# A Minibinder for a Bacterial Transcriptional Repressor

The target is a bacterial transcriptional repressor, possibly a single domain of the full protein. Its binding site spans two neighboring stretches of loop and helix: one presents a pair of arginines and a threonine, and the other mixes charged and small polar residues with a tyrosine.

Target sequence: MHLGADELVETLRRAGLRATAARRAVCEVVATHHEEHLTPASIVAHLSGRVDQSTVYRTLEALEGAGVLVHTHLGHGPAVYHLTDEPVHQHLVCRRCGRTIEIGSPRLAELLAAITDQTGFVADPAHFALSGLCAGCAAADR

The binder has 64 residues and meets this site with two helices.

Starting sequence: MSKRKITPEGAEKFRKIMNELEDIVEDLEELEEANPGNPEFAKAIKEVRELKQKAFNIFMELRQ

Here is the predicted structure of the unmutated complex.
Amino acid sequence: MHLGADELVETLRRAGLRATAARRAVCEVVATHHEEHLTPASIVAHLSGRVDQSTVYRTLEALEGAGVLVHTHLGHGPAVYHLTDEPVHQHLVCRRCGRTIEIGSPRLAELLAAITDQTGFVADPAHFALSGLCAGCAAADR
Amino acid sequence: MSKRKITPEGAEKFRKIMNELEDIVEDLEELEEANPGNPEFAKAIKEVRELKQKAFNIFMELRQ
Repeated sequence: MHLGADELVETLRRAGLRATAARRAVCEVVATHHEEHLTPASIVAHLSGRVDQSTVYRTLEALEGAGVLVHTHLGHGPAVYHLTDEPVHQHLVCRRCGRTIEIGSPRLAELLAAITDQTGFVADPAHFALSGLCAGCAAADR
Repeated sequence: MSKRKITPEGAEKFRKIMNELEDIVEDLEELEEANPGNPEFAKAIKEVRELKQKAFNIFMELRQ
């Protein structure tokens, strides 16, 4: 189940923001393109100049502050935003070349459960990115 | 000498400024709709949007 544009707009209203035409347009892009790697730049591109960059940036911050969006950094790249009700997926980020590798949810869930069993720490799988070396960069170190 | 960055308090003020400017644009657009044919509303909207862009550019420079 995915939040629709009207639900995102109501989230902004609950946060004390007016549902201006510009903020609504951002919510529409988030609701209809949520399966993409959404960044402020990609949302500006979807809107083709209808909404300025500052409004996009502020709207994403407000939605994140309300708990309906979260972001992950892919290495040193831009923040990528996801709706909090999306399927869990995680990124492995090469600290040398910046390449990202997505890891499947069932295997990751087993790893996170083991962490919880041993430490009591409950990791948030939606905010997880693991830094290391990709296979190519690791082989170069050998 | 440490590198100057926007403080948490400064970031909060910037956030409020941007929200207020967006609300002003919406109010001006509502007034323009209620007063069709008056070009002064479109002119004012353009000026506020330019101010929004200038303020945003300043913030982004301060954040690095």

All structures and outcomes here are computational predictions, not laboratory measurements. Each mutant is built from and compared with the working design, the highest-ranked sequence so far. Substitutions always refer to the binder.

## 1. Asp27→Ser

Asp27, on helix 1, forms a salt bridge with target Arg18. The serine mutant ranks lower, and the calculation cannot place it reliably on the target. Serine is short and neutral, so loss of the charge pair is a likely cause.

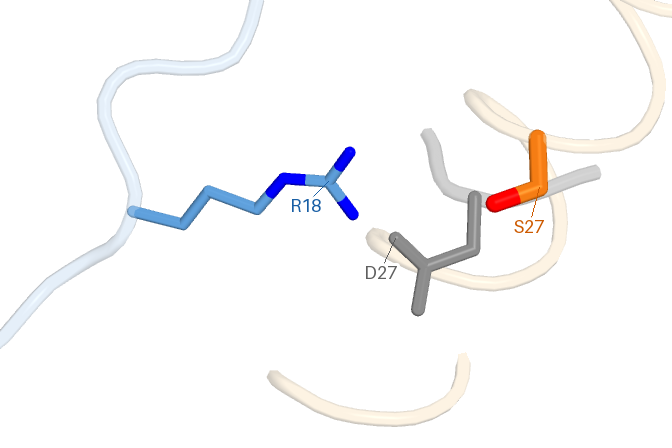
Asp27→Ser beside target Arg18, with the old side chain in gray, the new one in orange and the target in blue. The close-ups each come from a single predicted structure, whose polar contacts are dashed; the text counts only contacts that most of the models share.

## 2. Glu22→Arg

On the same helix, Glu22 hydrogen-bonds to target Thr20 and Thr55 and rests against target Thr20 and Arg23. Arginine is disfavored by the calculation, and no dependable complex emerges. Reversing the charge probably removes the threonines' hydrogen-bond acceptor while repelling target Arg23.

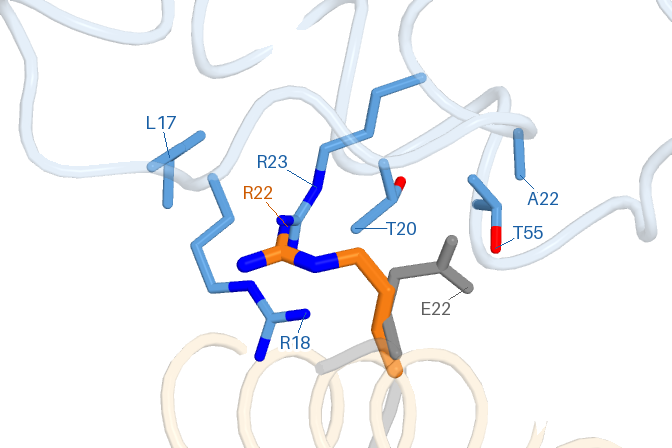
Glu22→Arg, overlaid on the working design's pose, with target Leu17, Arg18, Thr20, Ala22, Arg23 and Thr55.

## 3. Asn19→Trp

Asn19, on helix 1, touches target Leu17 and makes a backbone hydrogen bond with target Arg23. With tryptophan here, the design ranks lower and its placement is uncertain. The large indole ring may not fit the space that a small amide occupies.

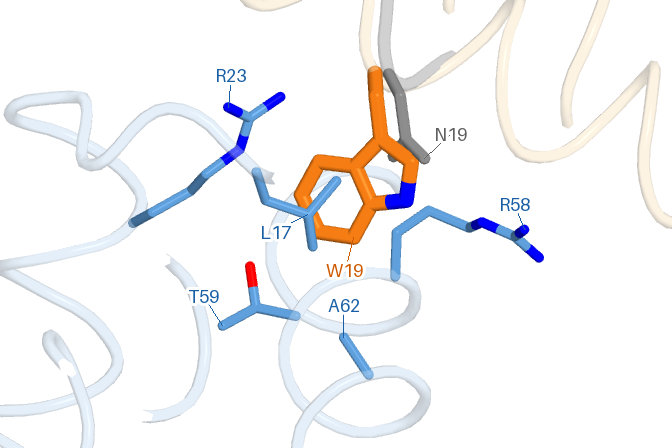
Asn19→Trp among target Leu17, Arg23, Arg58, Thr59 and Ala62.

## 4. Glu30→Asp + Lys52→Gln

Glu30, on helix 1, pairs with target Arg18. Lys52, on helix 2, forms a salt bridge with target Asp52 and a hydrogen bond with target Thr55. The calculation disfavors this mutant and leaves its contacts unresolved. Aspartate shortens one side chain and glutamine neutralizes the other, so either could disrupt a salt bridge.

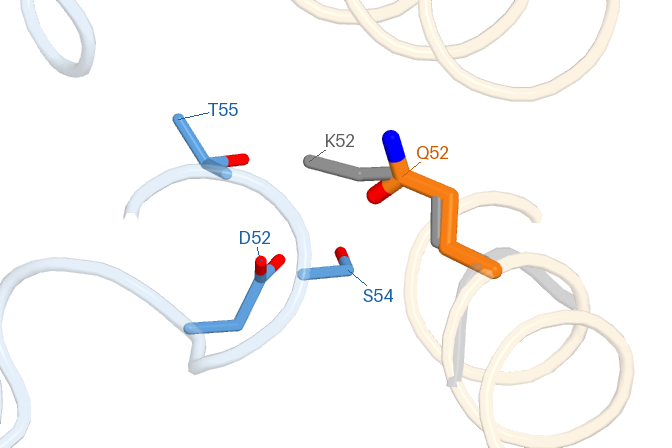
Lys52→Gln, overlaid on the working design's pose, with target Asp52, Ser54 and Thr55.

## 5. Asp23→Trp

Asp23, on helix 1, lies against target Arg18 and forms a salt bridge with target Arg23. Tryptophan ranks lower, with no well-defined binding geometry. It presumably gives up the salt bridge without supplying a suitable polar contact in exchange.

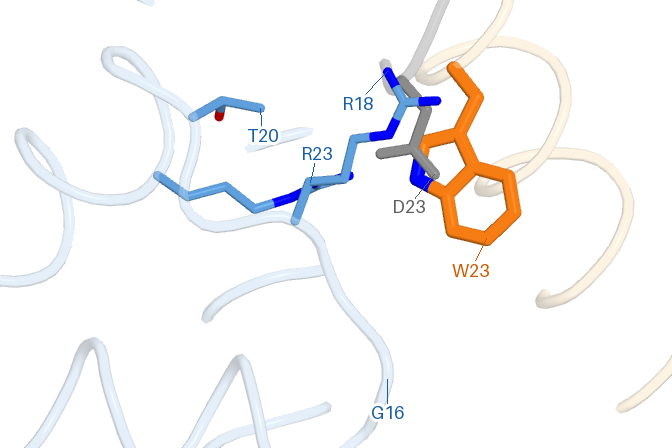
Asp23→Trp near target Gly16, Arg18, Thr20 and Arg23.

## 6. Phe56→Ser

From helix 2, Phe56 lays its ring against target Gln53, Ser54 and Tyr57. Serine is disfavored, and the binder's position becomes doubtful. So small a side chain probably cannot replace the ring's broad packing surface.

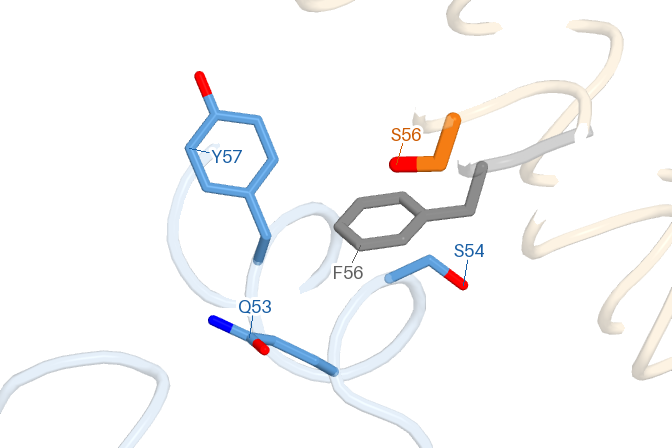
Phe56→Ser with target Gln53, Ser54 and Tyr57.

## 7. Asp27→Phe

An aromatic ring now replaces the carboxylate that Asp27 offers target Arg18. This mutant ranks lower and yields no trustworthy complex. Serine and phenylalanine differ greatly in size but are both neutral, which suggests that charge matters here.

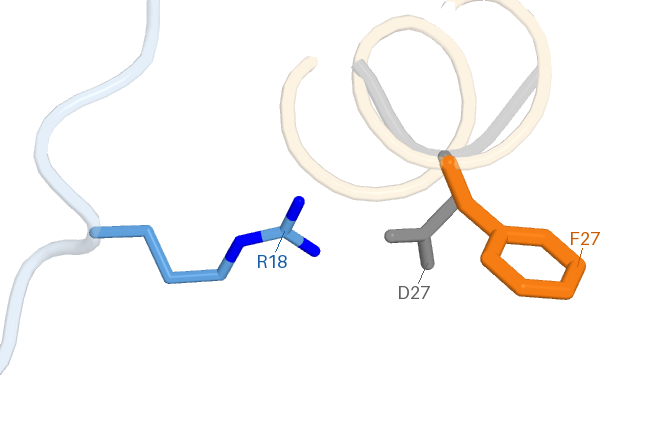
Asp27→Phe, overlaid on the working design's pose, beside target Arg18.

## 8. Asn19→Met + Asp23→Asn

Both original residues contact target Arg23, with Asn19 also touching target Leu17 and Asp23 touching target Arg18. The pair of substitutions is disfavored, and no new contacts can be assigned. Less polar partners may suit target Arg23 poorly, although the two effects cannot be separated.

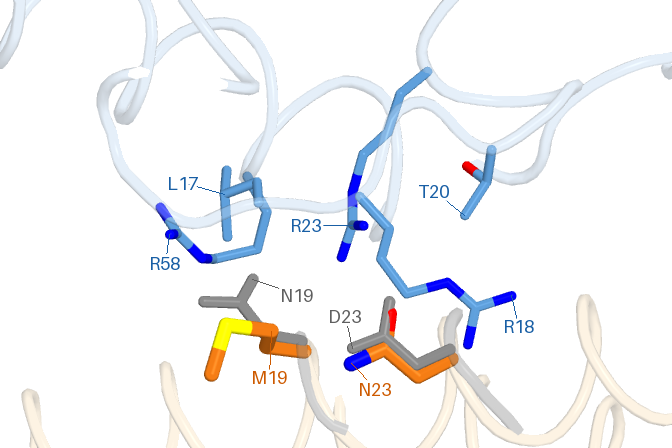
Asn19→Met + Asp23→Asn, overlaid on the working design's pose, with target Leu17, Arg18, Thr20, Arg23 and Arg58.

## 9. Asp23→Gln + Asp27→Tyr

These aspartates form salt bridges with target Arg23 and Arg18, respectively. The calculation ranks the mutant lower and does not settle on an orientation. Removing two negative charges plausibly spoils the match to this positive patch.

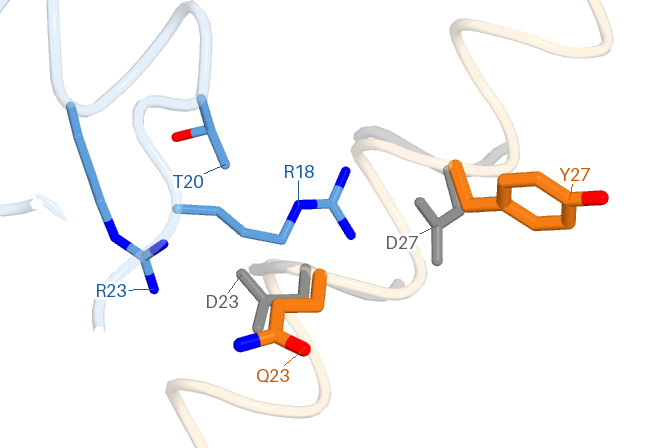
Asp23→Gln + Asp27→Tyr, overlaid on the working design's pose, with target Arg18, Thr20 and Arg23.

## 10. Asp23→Gln

Here Asp27 stays, and only the aspartate that touches target Arg18 and pairs with target Arg23 changes. Glutamine alone also ranks lower, again without a reliable placement. Its flexible, neutral side chain apparently offers too little to offset the lost salt bridge. The starting sequence remains the working design.

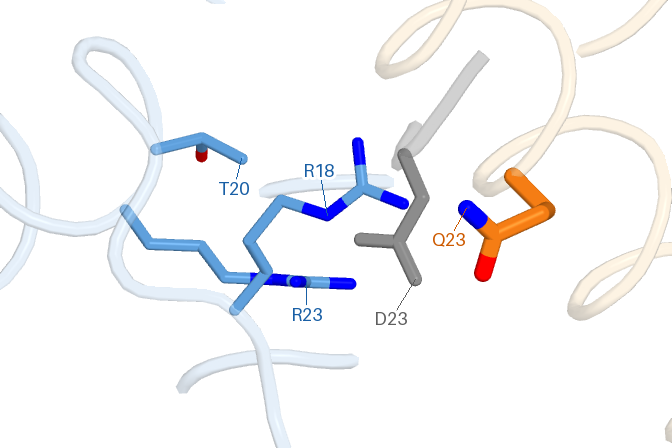
Asp23→Gln with target Arg18, Thr20 and Arg23.

## 11. Asp23→Tyr

The same aspartate, between target Arg18 and Arg23, becomes tyrosine. This mutant ranks far higher and becomes the working design.

Tyr23 packs against target Arg18, Thr20 and Arg23, and it hydrogen-bonds to both the Arg18 backbone and Arg23. Nearby, binder Asn19 gains a hydrogen bond to target Arg23, and binder Glu22 shifts its packing from target Arg23 to Thr55. Binder Glu26 trades packing on target Arg18 for a salt bridge, while binder Glu30 loses its bridge to that arginine.

The likely advantage is a ring that packs combined with a hydroxyl that can donate and accept hydrogen bonds. Neither tryptophan nor glutamine offers that combination.

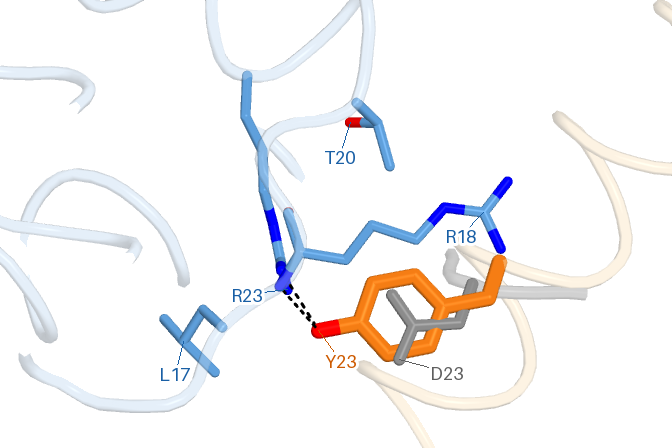
Asp23→Tyr with target Leu17, Arg18, Thr20 and Arg23.

## 12. Asn19→Asp

In the working design, Asn19 hydrogen-bonds to target Arg23 and Arg58. Aspartate is favored by the calculation and is carried forward with Tyr23.

Both hydrogen bonds become salt bridges, although packing is lost between binder Tyr23 and target Arg23, and between binder Lys52 and target Asp52. Aspartate probably suits the position because it adds a negative charge between two arginines with almost no change in shape, whereas tryptophan and methionine add uncharged bulk.

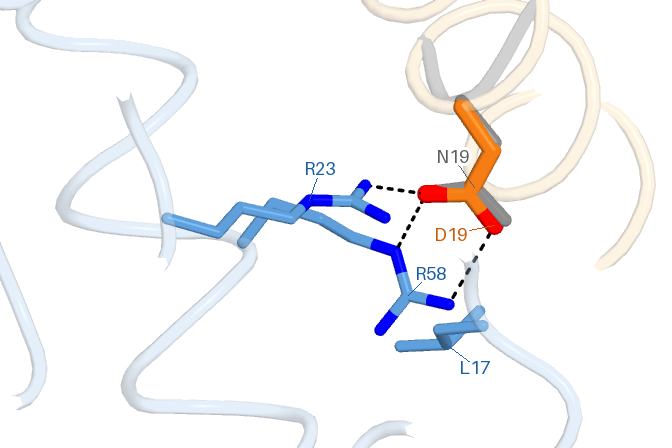
Asn19→Asp with target Leu17, Arg23 and Arg58.

## 13. Thr7→Ser

Thr7 lies in a binder loop and has no persistent contact with the target. The ranking is essentially unchanged, so the working design keeps threonine. Serine makes no lasting contact either, and a methyl group away from the interface appears to matter little.

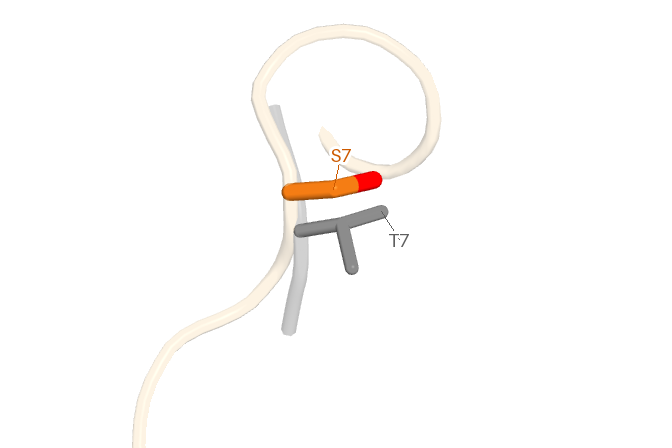
Thr7→Ser, with no target residue close enough to be drawn.

## 14. Met18→Leu + Tyr23→Asp

Met18, on helix 1, only grazes target Ser54 in the working design. Tyr23 packs against target Arg18 and Thr20 and hydrogen-bonds to the Arg18 backbone and to target Arg23. The double mutant ranks higher, and both substitutions join Asp19 in the working design.

Leu18 nestles against target Ser54 and Arg58, while Asp23 touches target Arg18 and restores the salt bridge to target Arg23. Binder Asp19 exchanges its own bridge to that arginine for a backbone hydrogen bond and gains contact with target Leu17. Binder Glu26 loses its bridge to target Arg18, and binder Arg15 comes near the like-charged target Arg58.

Closer packing by leucine is a plausible explanation, but neither substitution is tested alone in this background. The result therefore does not show that aspartate is preferred to tyrosine at position 23.

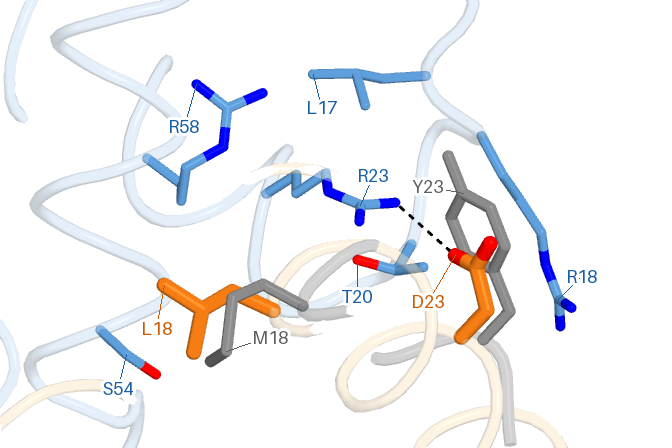
Met18→Leu + Tyr23→Asp with target Leu17, Arg18, Thr20, Arg23, Ser54 and Arg58.

## 15. Leu18→Ala + Lys52→Gly

Leu18 contacts target Ser54 and Arg58. Lys52 lies against target Asp52, pairs with its charge and hydrogen-bonds to target Thr55. The calculation strongly disfavors this mutant and finds no convincing arrangement of the two proteins. Both substitutions strip away contacting atoms, and glycine may also destabilize helix 2, but their separate costs are unknown.

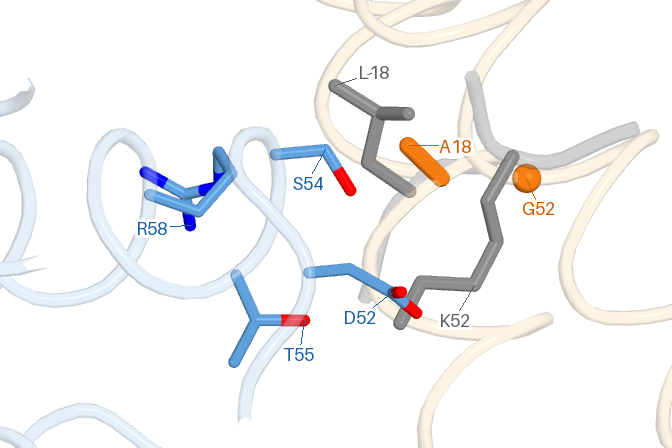
Leu18→Ala + Lys52→Gly, overlaid on the working design's pose, with target Asp52, Ser54, Thr55 and Arg58.

## 16. Asp27→Glu + Lys52→Thr

Asp27 pairs with target Arg18, and Lys52 engages target Asp52 and Thr55. Together the substitutions rank far lower, leaving the interface undefined. Glutamate keeps its position's charge, whereas threonine lacks both the charge and the reach of lysine. Position 52 is thus the likelier cause, though the longer acid could also fit poorly.

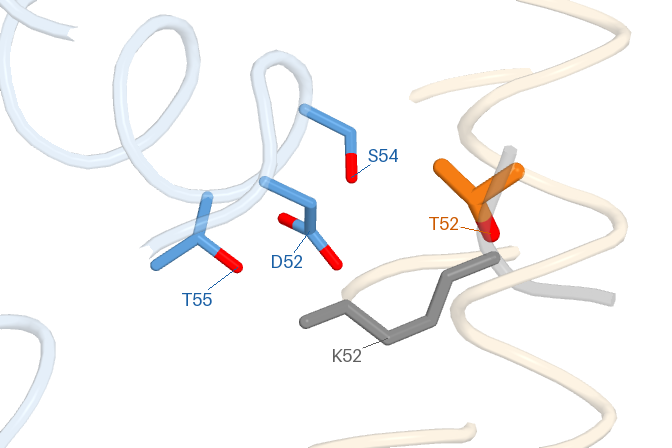
Lys52→Thr with target Asp52, Ser54 and Thr55.

## 17. Glu22→Tyr + Met60→Ile

Glu22 hydrogen-bonds to target Thr20 and Thr55, packs against both and against target Arg23, and sits near the like-charged target Asp52. Met60, on helix 2, touches target Tyr57. This mutant is strongly disfavored, and its contacts cannot be read with confidence. As with Glu22→Arg, loss of the carboxylate between the threonines may be responsible, but isoleucine could also disturb packing on target Tyr57.

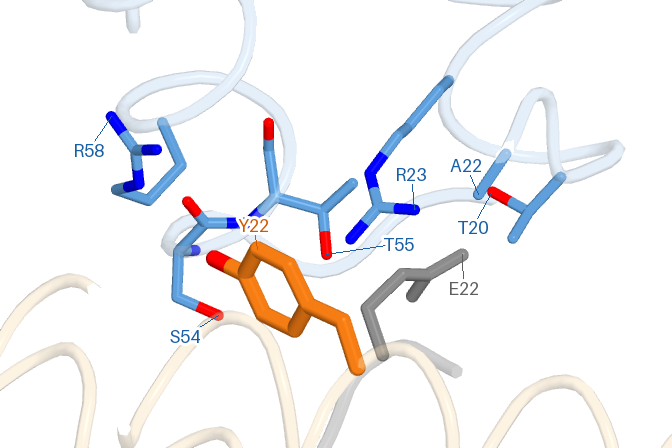
Glu22→Tyr, overlaid on the working design's pose, with target Thr20, Ala22, Arg23, Ser54, Thr55 and Arg58.

## The final design

Mutant 14 is the best of the series. It differs from the starting sequence by Met18→Leu + Asn19→Asp, ranks far higher than that sequence, and has a confidently predicted interface.

Final sequence: MSKRKITPEGAEKFRKILDELEDIVEDLEELEEANPGNPEFAKAIKEVRELKQKAFNIFMELRQ

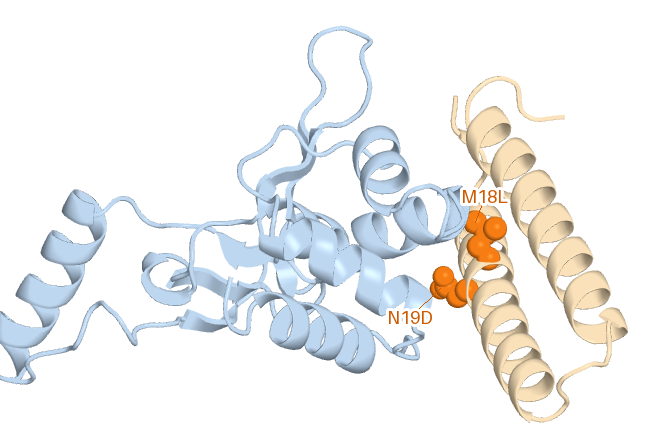
The final complex, with the target in pale blue, the binder in pale orange and the substituted side chains, Leu18 and Asp19, as orange spheres.

## What this target wants from a binder

The predictions favor an acidic face on helix 1, set against the target's arginines. Binder Asp19 pairs with target Arg58, Asp23 with target Arg23, and Asp27 and Glu30 with target Arg18. Binder Glu22 links target Thr20 and Thr55, while Glu26 hydrogen-bonds to the backbone of target Ala21. Beside these acids, the top-ranked design uses a hydrophobic leucine at position 18 to cover target Ser54 and Arg58. Position 23 also accepts tyrosine, which is strongly favored in the starting background but untested with Leu18.

On helix 2, the predictions favor an aromatic ring at position 56, against target Gln53, Ser54 and Tyr57. They also appear to favor a long, positive side chain at position 52, facing target Asp52 and Thr55, although that evidence comes only from double mutants. Binder Arg49, Met60 and Arg63 add modelled contacts with target Asp52, Tyr57 and Glu61, respectively, but their individual importance is untested.

The calculations argue against replacing the acids at positions 22 and 27 with neutral or positive residues, adding bulk at 19, placing tryptophan or glutamine at 23, shrinking 56, or truncating 18 and 52 together. In this series, a charged interface residue is profitably replaced only when the new side chain supplies both packing and hydrogen bonds.